# Exploring a nanobody's interface with an HPr domain protein

The surface this nanobody covers is mostly helical, with charged and hydrophobic side chains close together and a loop at one edge. It belongs to an HPr domain-containing protein from unclassified Nitrospinota.

Target: METIAVIIKDELGLHAKPAFRLAQLANSFKSELLIENNERKVNGKSVLEILTLSANKGSEIKLVITGEDEKNAADGLKKLLNDSLGEGNGK

Starting nanobody: QVQLVESGGGSVQAGGSLRLSCAASGNISSIRSMGWFRQGPGKEREGVASIRTSDGSTYYTDSVKGRFTISQDNAKNTIYLQMNSLKPEDTAMYFCAGSNIPLPGYFFEELVDYWGRGTQVTVSS

In silico complex, binder last:
């Protein structure tokens, strides 16, 4: 089991574009992904469920990754979240 | 230090074929996935195909399924993109990409650790 904690820095929060990319990446791995925002838990492979989190800038989200490729999945999700939800590369 | 060098681009009429090559050199043991991105005129760069180098697992974006085939030659540290039934909308700069993560599917730009310079593919009607 791998866990990632991320504080959302994007002004628009975890909106449709990053939610879609997150779900697409998660679906490429065999591991299961749960995304938690305080008391809410959603399937990280579902764009619609991710959007129900309504996670705004400053929210902490927790990713719980479980499966045989969980370390690779965690590495990929960290890269995506740092680029898409953190301070970007200026492009 | 990893370097990726593309070749095989050019001009072809619609319905034609081209084969792109990407040779990797340097610290290639760090590369766990390789693939191709493309950027057409006025468009954002998009993933086209990827291959996990350890087991040869492949992924294709929907617009190229059935027409493009990615493959590898581990002895030469080279991947290929065979492009058949080319269409004008396939016109783009094609970039080789490598990642330290063994990706089983979508090859998002954020996951790329190494980029090639690109090779132009032009498909005329």
């Amino acid at each position: 089991m791998e866990t990632i904690a991320v504080i959302i820095k994007d002004e628009l929060g975890l909106h449709a574009k990053p939610a879609f990319r997150l779900a697409q990446l998660a679906n490429s791995f065999k591991s299961e992904l749960l995304i938690e925002n305080n008391e809410r838990k959603v399937n990280g492979k579902s764009v619609l469920e991710i959007l129900t989190l309504s996670a705004n800038k400053g929210s902490e989200i927790k990713l719980v990754i479980t499966g045989e490729d969980e370390k690779n999945a965690a590495d990929g999700l960290k890269k995506l979240l740092n680029d898409s939800l953190g301070e970007g590369n200026g492009k | 230090q990893v370097q990726l060098v593309e070749s095989g681009g050019g001009s072809v009429q619609a319905g034609g074929s081209l084969r792109l090559s990407c040779a990797a050199s340097g610290n290639i043991s760090s590369i766990r996935s390789m693939g191709w991105f493309r950027q057409g005129p006025g468009k954002e760069r998009e993933g086209v195909a990827s291959i996990r180098t350890s087991d040869g697992s492949t992924y294709y974006t929907d617009s190229v399924k059935g027409r493009f085939t990615i493959s590898q030659d581990n002895a030469k540290n080279t991947i290929y993109l065979q492009m058949n039934s080319l269409k004008p909308e396939d016109t783009a700069m094609y970039f080789c990409a490598g990642s330290n993560i063994p990706l089983p599917g979508y090859f998002f730009e954020e996951l790329v650790d190494y980029w090639g310079r690109g090779t132009q593919v032009t498909v005329s009607s």

Every structure and binding outcome here is a computer prediction, not a measurement. Numbering runs sequentially along each chain, without an antibody scheme. Changes are always to the nanobody, and each mutant is built from and compared with the incumbent, the best design so far.

## F108S+E110Y

Q: What does F108S+E110Y do to affinity?

A: It sharply reduces predicted affinity, so the starting design stays. In the binder's CDR3 loop, F108 lies against target R21, Q24 and L25. E110 forms a salt bridge with R21, hydrogen-bonds to S84 and touches L80 and D83. The mutant cannot be placed reliably, and losing either the ring or the charge could be responsible.

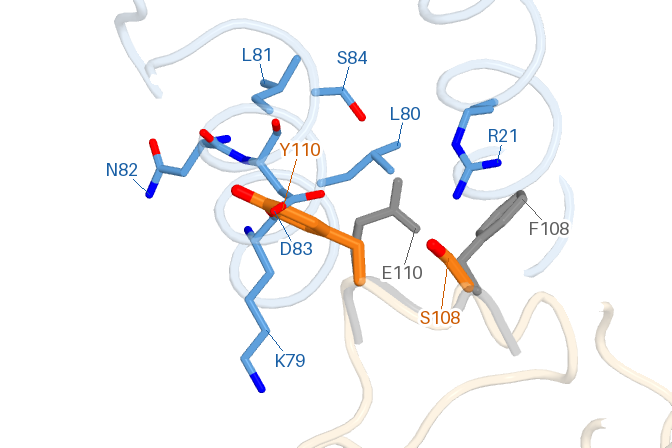
F108S+E110Y on the earlier pose near target R21, L80 and S84, with old side chains gray, new ones orange and target residues blue. In every panel, a dashed line is a polar contact in that particular model; the text goes by what most predictions agree on, which may be fewer bonds.

## P104Y+Y106S

Q: How does P104Y+Y106S affect the bound state?

A: The modelled bound state is destabilised, and the pair is dropped. In CDR3, P104 rests on target S28 and F29, while Y106 has no steady contact. Both changes could reshape the loop, but the mutant's position is too uncertain to tell.

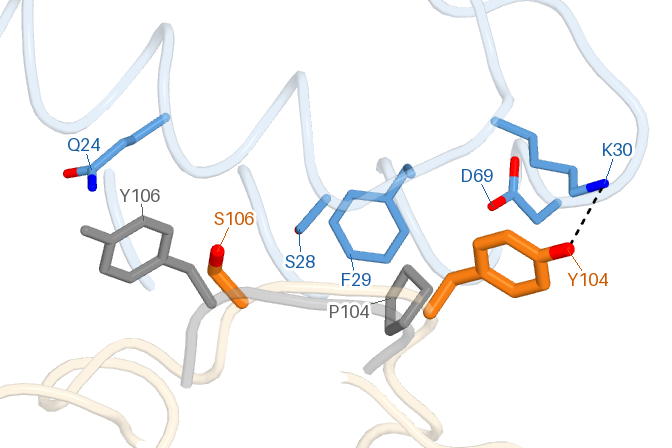
P104Y+Y106S near target Q24, S28 and F29.

## L111G+D113W

Q: Should I worry about L111G+D113W?

A: Yes, binding is predicted to worsen greatly, and the incumbent stays. CDR3's L111 nestles against target L25, G76 and K79, and D113 pairs with K79's positive charge. The mutant gives up a hydrophobic side chain and an acid together, and no dependable pose emerges.

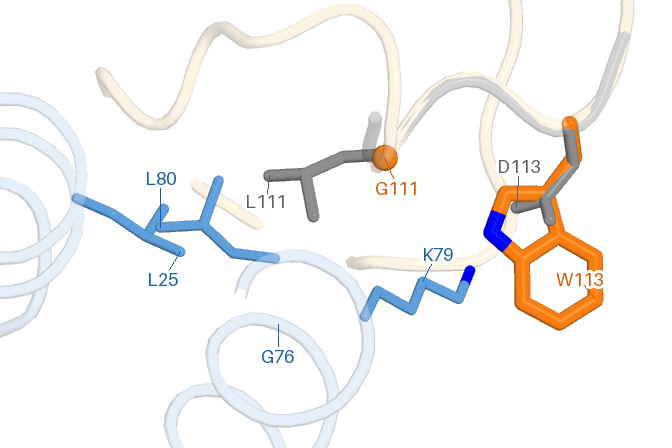
L111G+D113W on the earlier pose, by target L25, G76 and K79.

## I101S+P104I

Q: Is I101S+P104I positive, negative or null for affinity?

A: Strongly negative, the model predicts, so neither change is kept. CDR3's I101 leans on target D75 and K79, and P104 on S28 and F29. Serine offers less nonpolar surface and isoleucine removes proline's backbone constraint. Either might explain why the mutant finds no clear placement.

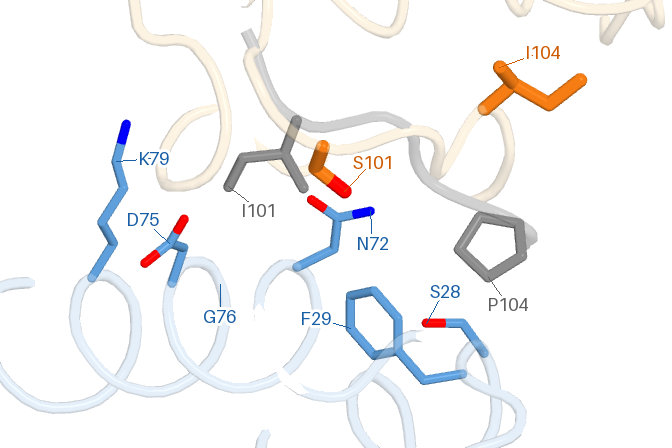
I101S+P104I near target S28, F29, D75 and K79.

## P104R+E110D

Q: If I keep only improvements, does P104R+E110D qualify?

A: It qualifies: predicted binding goes up, making this the incumbent. R104 touches target S28 and K30 instead of S28 and F29, despite sharing K30's charge. The shorter D110 keeps R21's salt bridge and the L80 contact but loses D83 and the S84 hydrogen bond. Binder I101 picks up F29, while L111 loses G76 and K79. These mixed contacts don't explain the gain, and neither change can claim it alone.

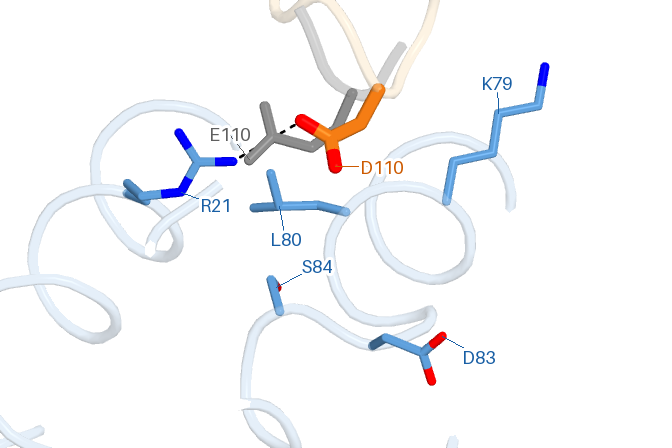
The E110D change near target R21, L80, D83 and S84.

## I101H

Q: What happens to affinity with I101H?

A: Predicted affinity falls steeply, and isoleucine stays. I101 now touches target F29, D75 and K79, whereas the histidine mutant has no trustworthy pose. A flat, polar ring probably fits poorly where a branched hydrocarbon meets F29.

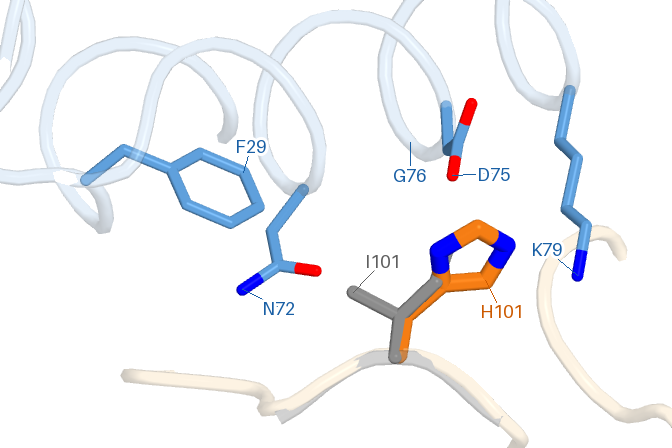
I101H on the earlier pose, near target F29, D75 and K79.

## Y59S

Q: How would you characterise the impact of Y59S on the complex?

A: The predicted complex is greatly destabilised, so tyrosine stays. Y59, in CDR2, has no steady target contact, yet the mutant cannot be docked with confidence. Contacts don't explain this, though the ring may support the nanobody's own loops.

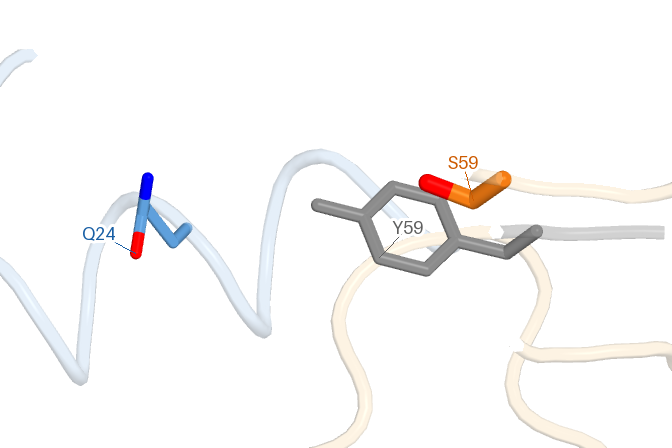
Y59S with target Q24.

## P102A

Q: Is P102A a risk to binding?

A: No, it is predicted to enhance binding and joins the incumbent. In CDR3, P102 simply rests against target N72, while A102 hydrogen-bonds to it through the backbone. Binder I101 gains G76, and L111 recovers G76 and K79. Swapping proline's ring for a small side chain probably lets the loop settle closer.

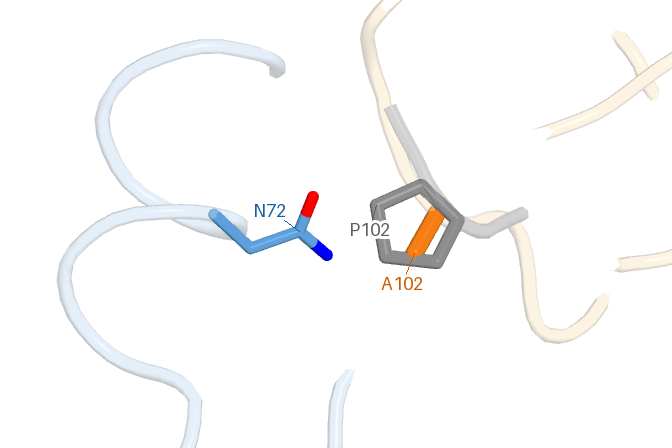
P102A beside target N72.

## R104Y

Q: How would you rate R104Y for affinity?

A: Null, most likely: predicted binding is about the same, so arginine stays. Tyrosine keeps target S28 and K30, adds F29 and removes the like-charge pairing with K30, to no clear benefit. Its tolerance here suggests that Y106S hurt the earlier P104Y+Y106S mutant, although the background differs.

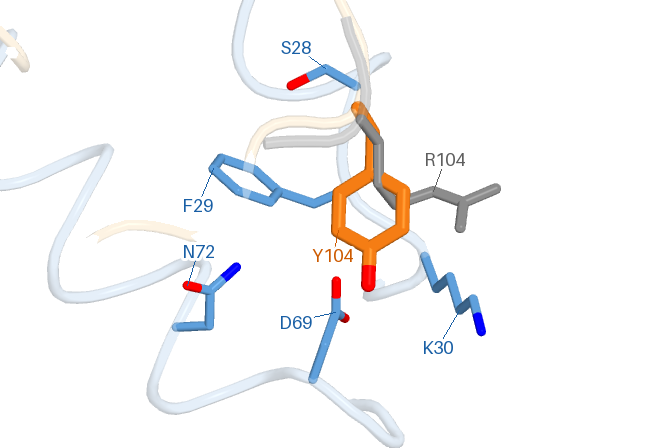
R104Y near target S28, F29 and K30.

## I101P+L111G

Q: On a budget for improvements only, does I101P+L111G make the cut?

A: It doesn't; predicted binding drops heavily. Between them, I101 and L111 cover target F29, D75, L25, G76 and K79. The mutant has no reliable pose, plausibly because both changes shrink hydrophobic side chains and alter backbone flexibility.

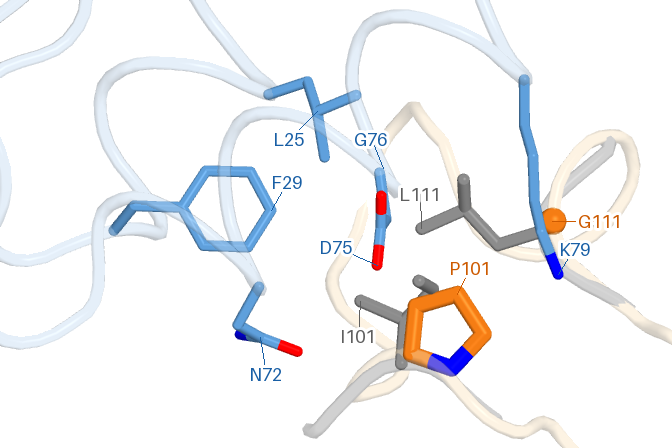
I101P+L111G on the earlier pose, by target L25, F29, G76 and K79.

## R104T

Q: What does R104T do to affinity?

A: It raises predicted affinity and is carried forward. Arginine lies against target S28 and K30, while threonine hydrogen-bonds to S28's backbone. Binder L111 loses G76. Since tyrosine also removed the positive charge without helping, the short side chain's hydrogen bond is the likelier source of the gain.

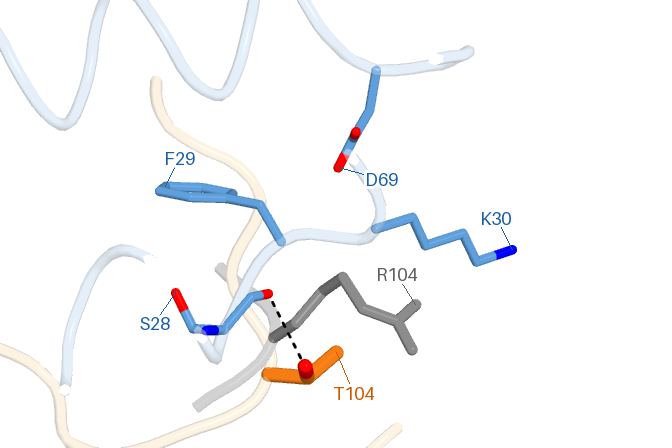
R104T near target S28, F29 and K30.

## R52D

Q: How does the bound state respond to R52D?

A: It is strongly destabilised in the model, so arginine stays. Neither residue at this CDR2 position steadily touches the target, but CDR3 shifts. Y106 gains target Q24 and S28, and L111 gains a backbone hydrogen bond to K79. Meanwhile I101 loses F29 and G76, and T104 loses its bond to S28. The charge reversal seems to disturb the loop indirectly.

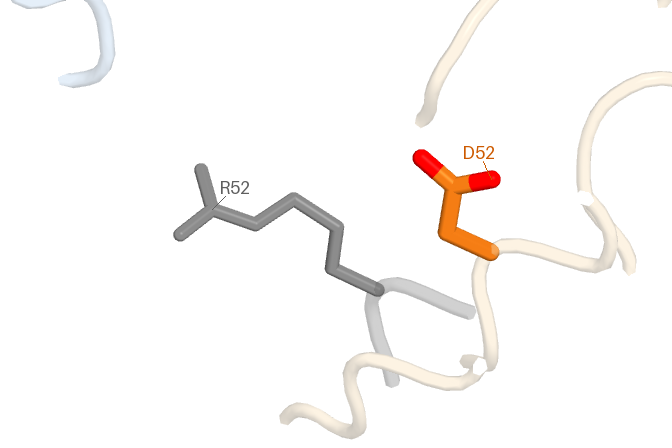
R52D, with no target residue close enough to draw.

## S33L+D110E

Q: Should S33L+D110E make me nervous?

A: No, predicted binding improves, and this becomes the incumbent. Position 33, in CDR1, has no steady target contact before or after. Restored E110 keeps target R21 and L80 and now touches D83, whose like charge remains close. Binder L103 gains F29, T104 adds a backbone-to-backbone hydrogen bond with S28, and L111 regains G76. The loop appears better seated, though the two changes' contributions can't be separated.

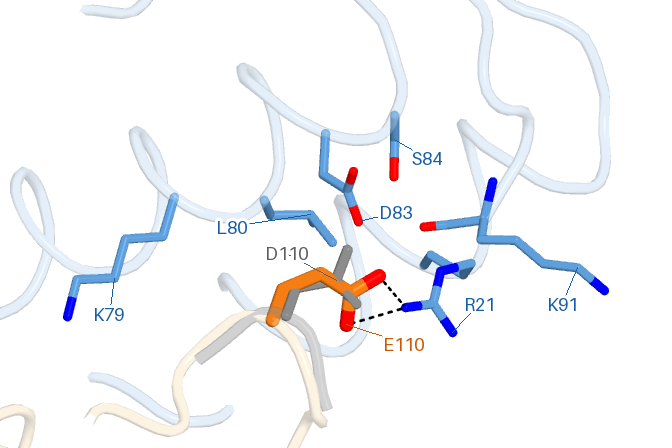
The D110E change near target R21, L80 and D83.

## L111N

Q: Positive, negative or null: where does L111N fall?

A: Negative, by a large predicted margin, so leucine stays. L111 sits against target L25 and G76, and the mutant has no convincing placement. Asparagine is similar in size but polar, which suggests that this patch needs hydrophobic contact.

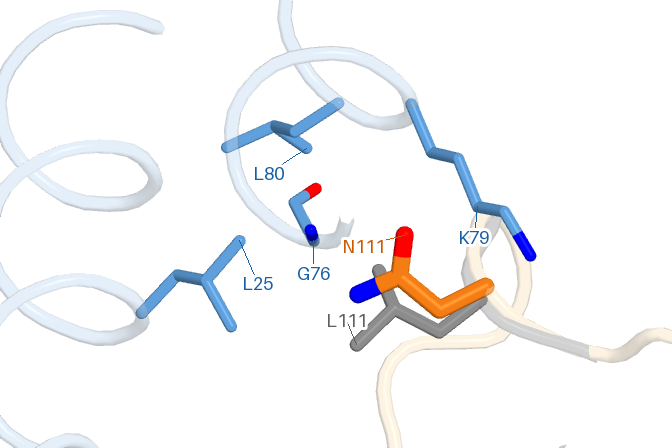
L111N on the earlier pose, near target L25 and G76.

## Y106H+F108Q

Q: Does Y106H+F108Q qualify as an improvement?

A: It doesn't; predicted binding falls a long way, and the pair is discarded. Position 106 only grazes target Q24 with either residue. Q108 trades phenylalanine's contacts with R21, Q24 and L25 for a hydrogen bond to Q24, and binder L111 loses G76. Losing the ring is the likelier cause, though it isn't tested alone.

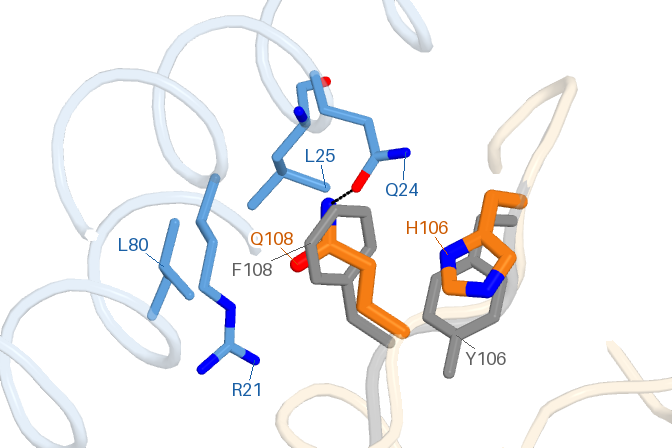
Y106H+F108Q near target R21, Q24 and L25.

## I101F+A102H

Q: What is the effect of I101F+A102H on affinity?

A: Predicted affinity is much reduced, and the incumbent stands. I101 fits against target F29, D75 and G76, and A102's backbone bonds to N72. Two rings may crowd this stretch, but the mutant's pose is too uncertain to show it.

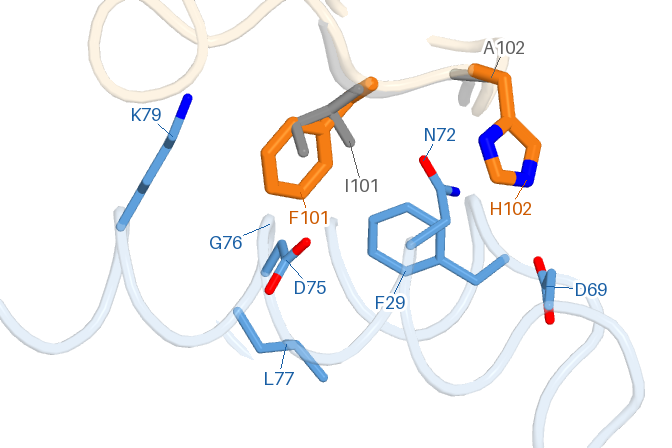
I101F+A102H on the earlier pose, near target F29, N72 and D75.

## A102I

Q: What does A102I mean for the bound state?

A: The computed bound state is greatly destabilised, so alanine stays. With no reliable pose, A102's backbone bond to target N72 can't be confirmed in the mutant. Isoleucine's branched bulk probably obstructs the close approach that alanine allows.

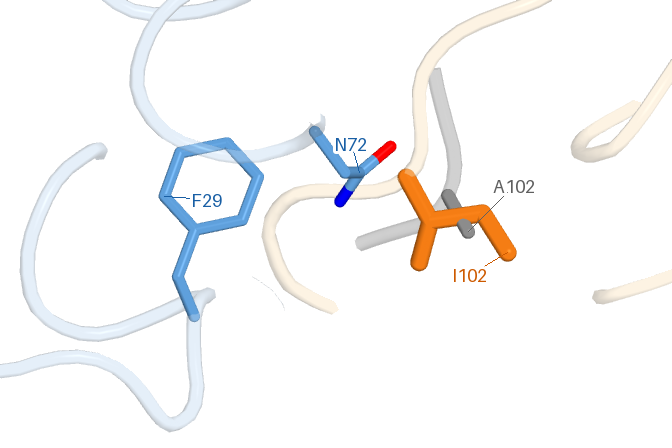
A102I on the earlier pose, near target F29 and N72.

## The overall best design

The best design is the one left by S33L+D110E. It differs from the start by S33L+P102A+P104T, with E110 back in place. It is predicted to bind far better than the starting nanobody, through a confidently modelled interface.

Final nanobody: QVQLVESGGGSVQAGGSLRLSCAASGNISSIRLMGWFRQGPGKEREGVASIRTSDGSTYYTDSVKGRFTISQDNAKNTIYLQMNSLKPEDTAMYFCAGSNIALTGYFFEELVDYWGRGTQVTVSS

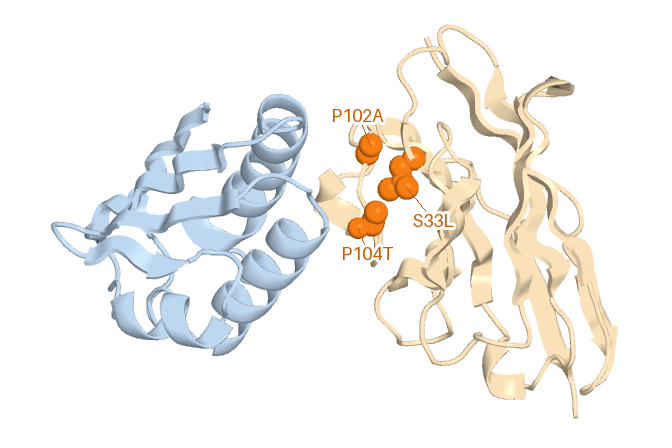
The final complex, with the target pale blue, the binder pale orange and side chains that differ from the start as orange spheres.

## What this target wants

The predictions favor an interface carried by CDR3, with hydrophobic side chains at its core: I101 against target F29, D75 and G76, L103 against F29, F108 across R21, Q24 and L25, and L111 against L25 and G76. They favor small residues at binder positions 102 and 104, where alanine allows a backbone bond to target N72 and threonine bonds to S28's backbone. Acids at binder positions 110 and 113 pair with target R21 and K79, although neither is removed on its own.

The predictions argue against polar replacements at binder positions 101 and 111, probably against losing the ring at 108, and against bulk at 102. They also favor keeping the binder's R52 and Y59, which appear to matter without steadily touching the target.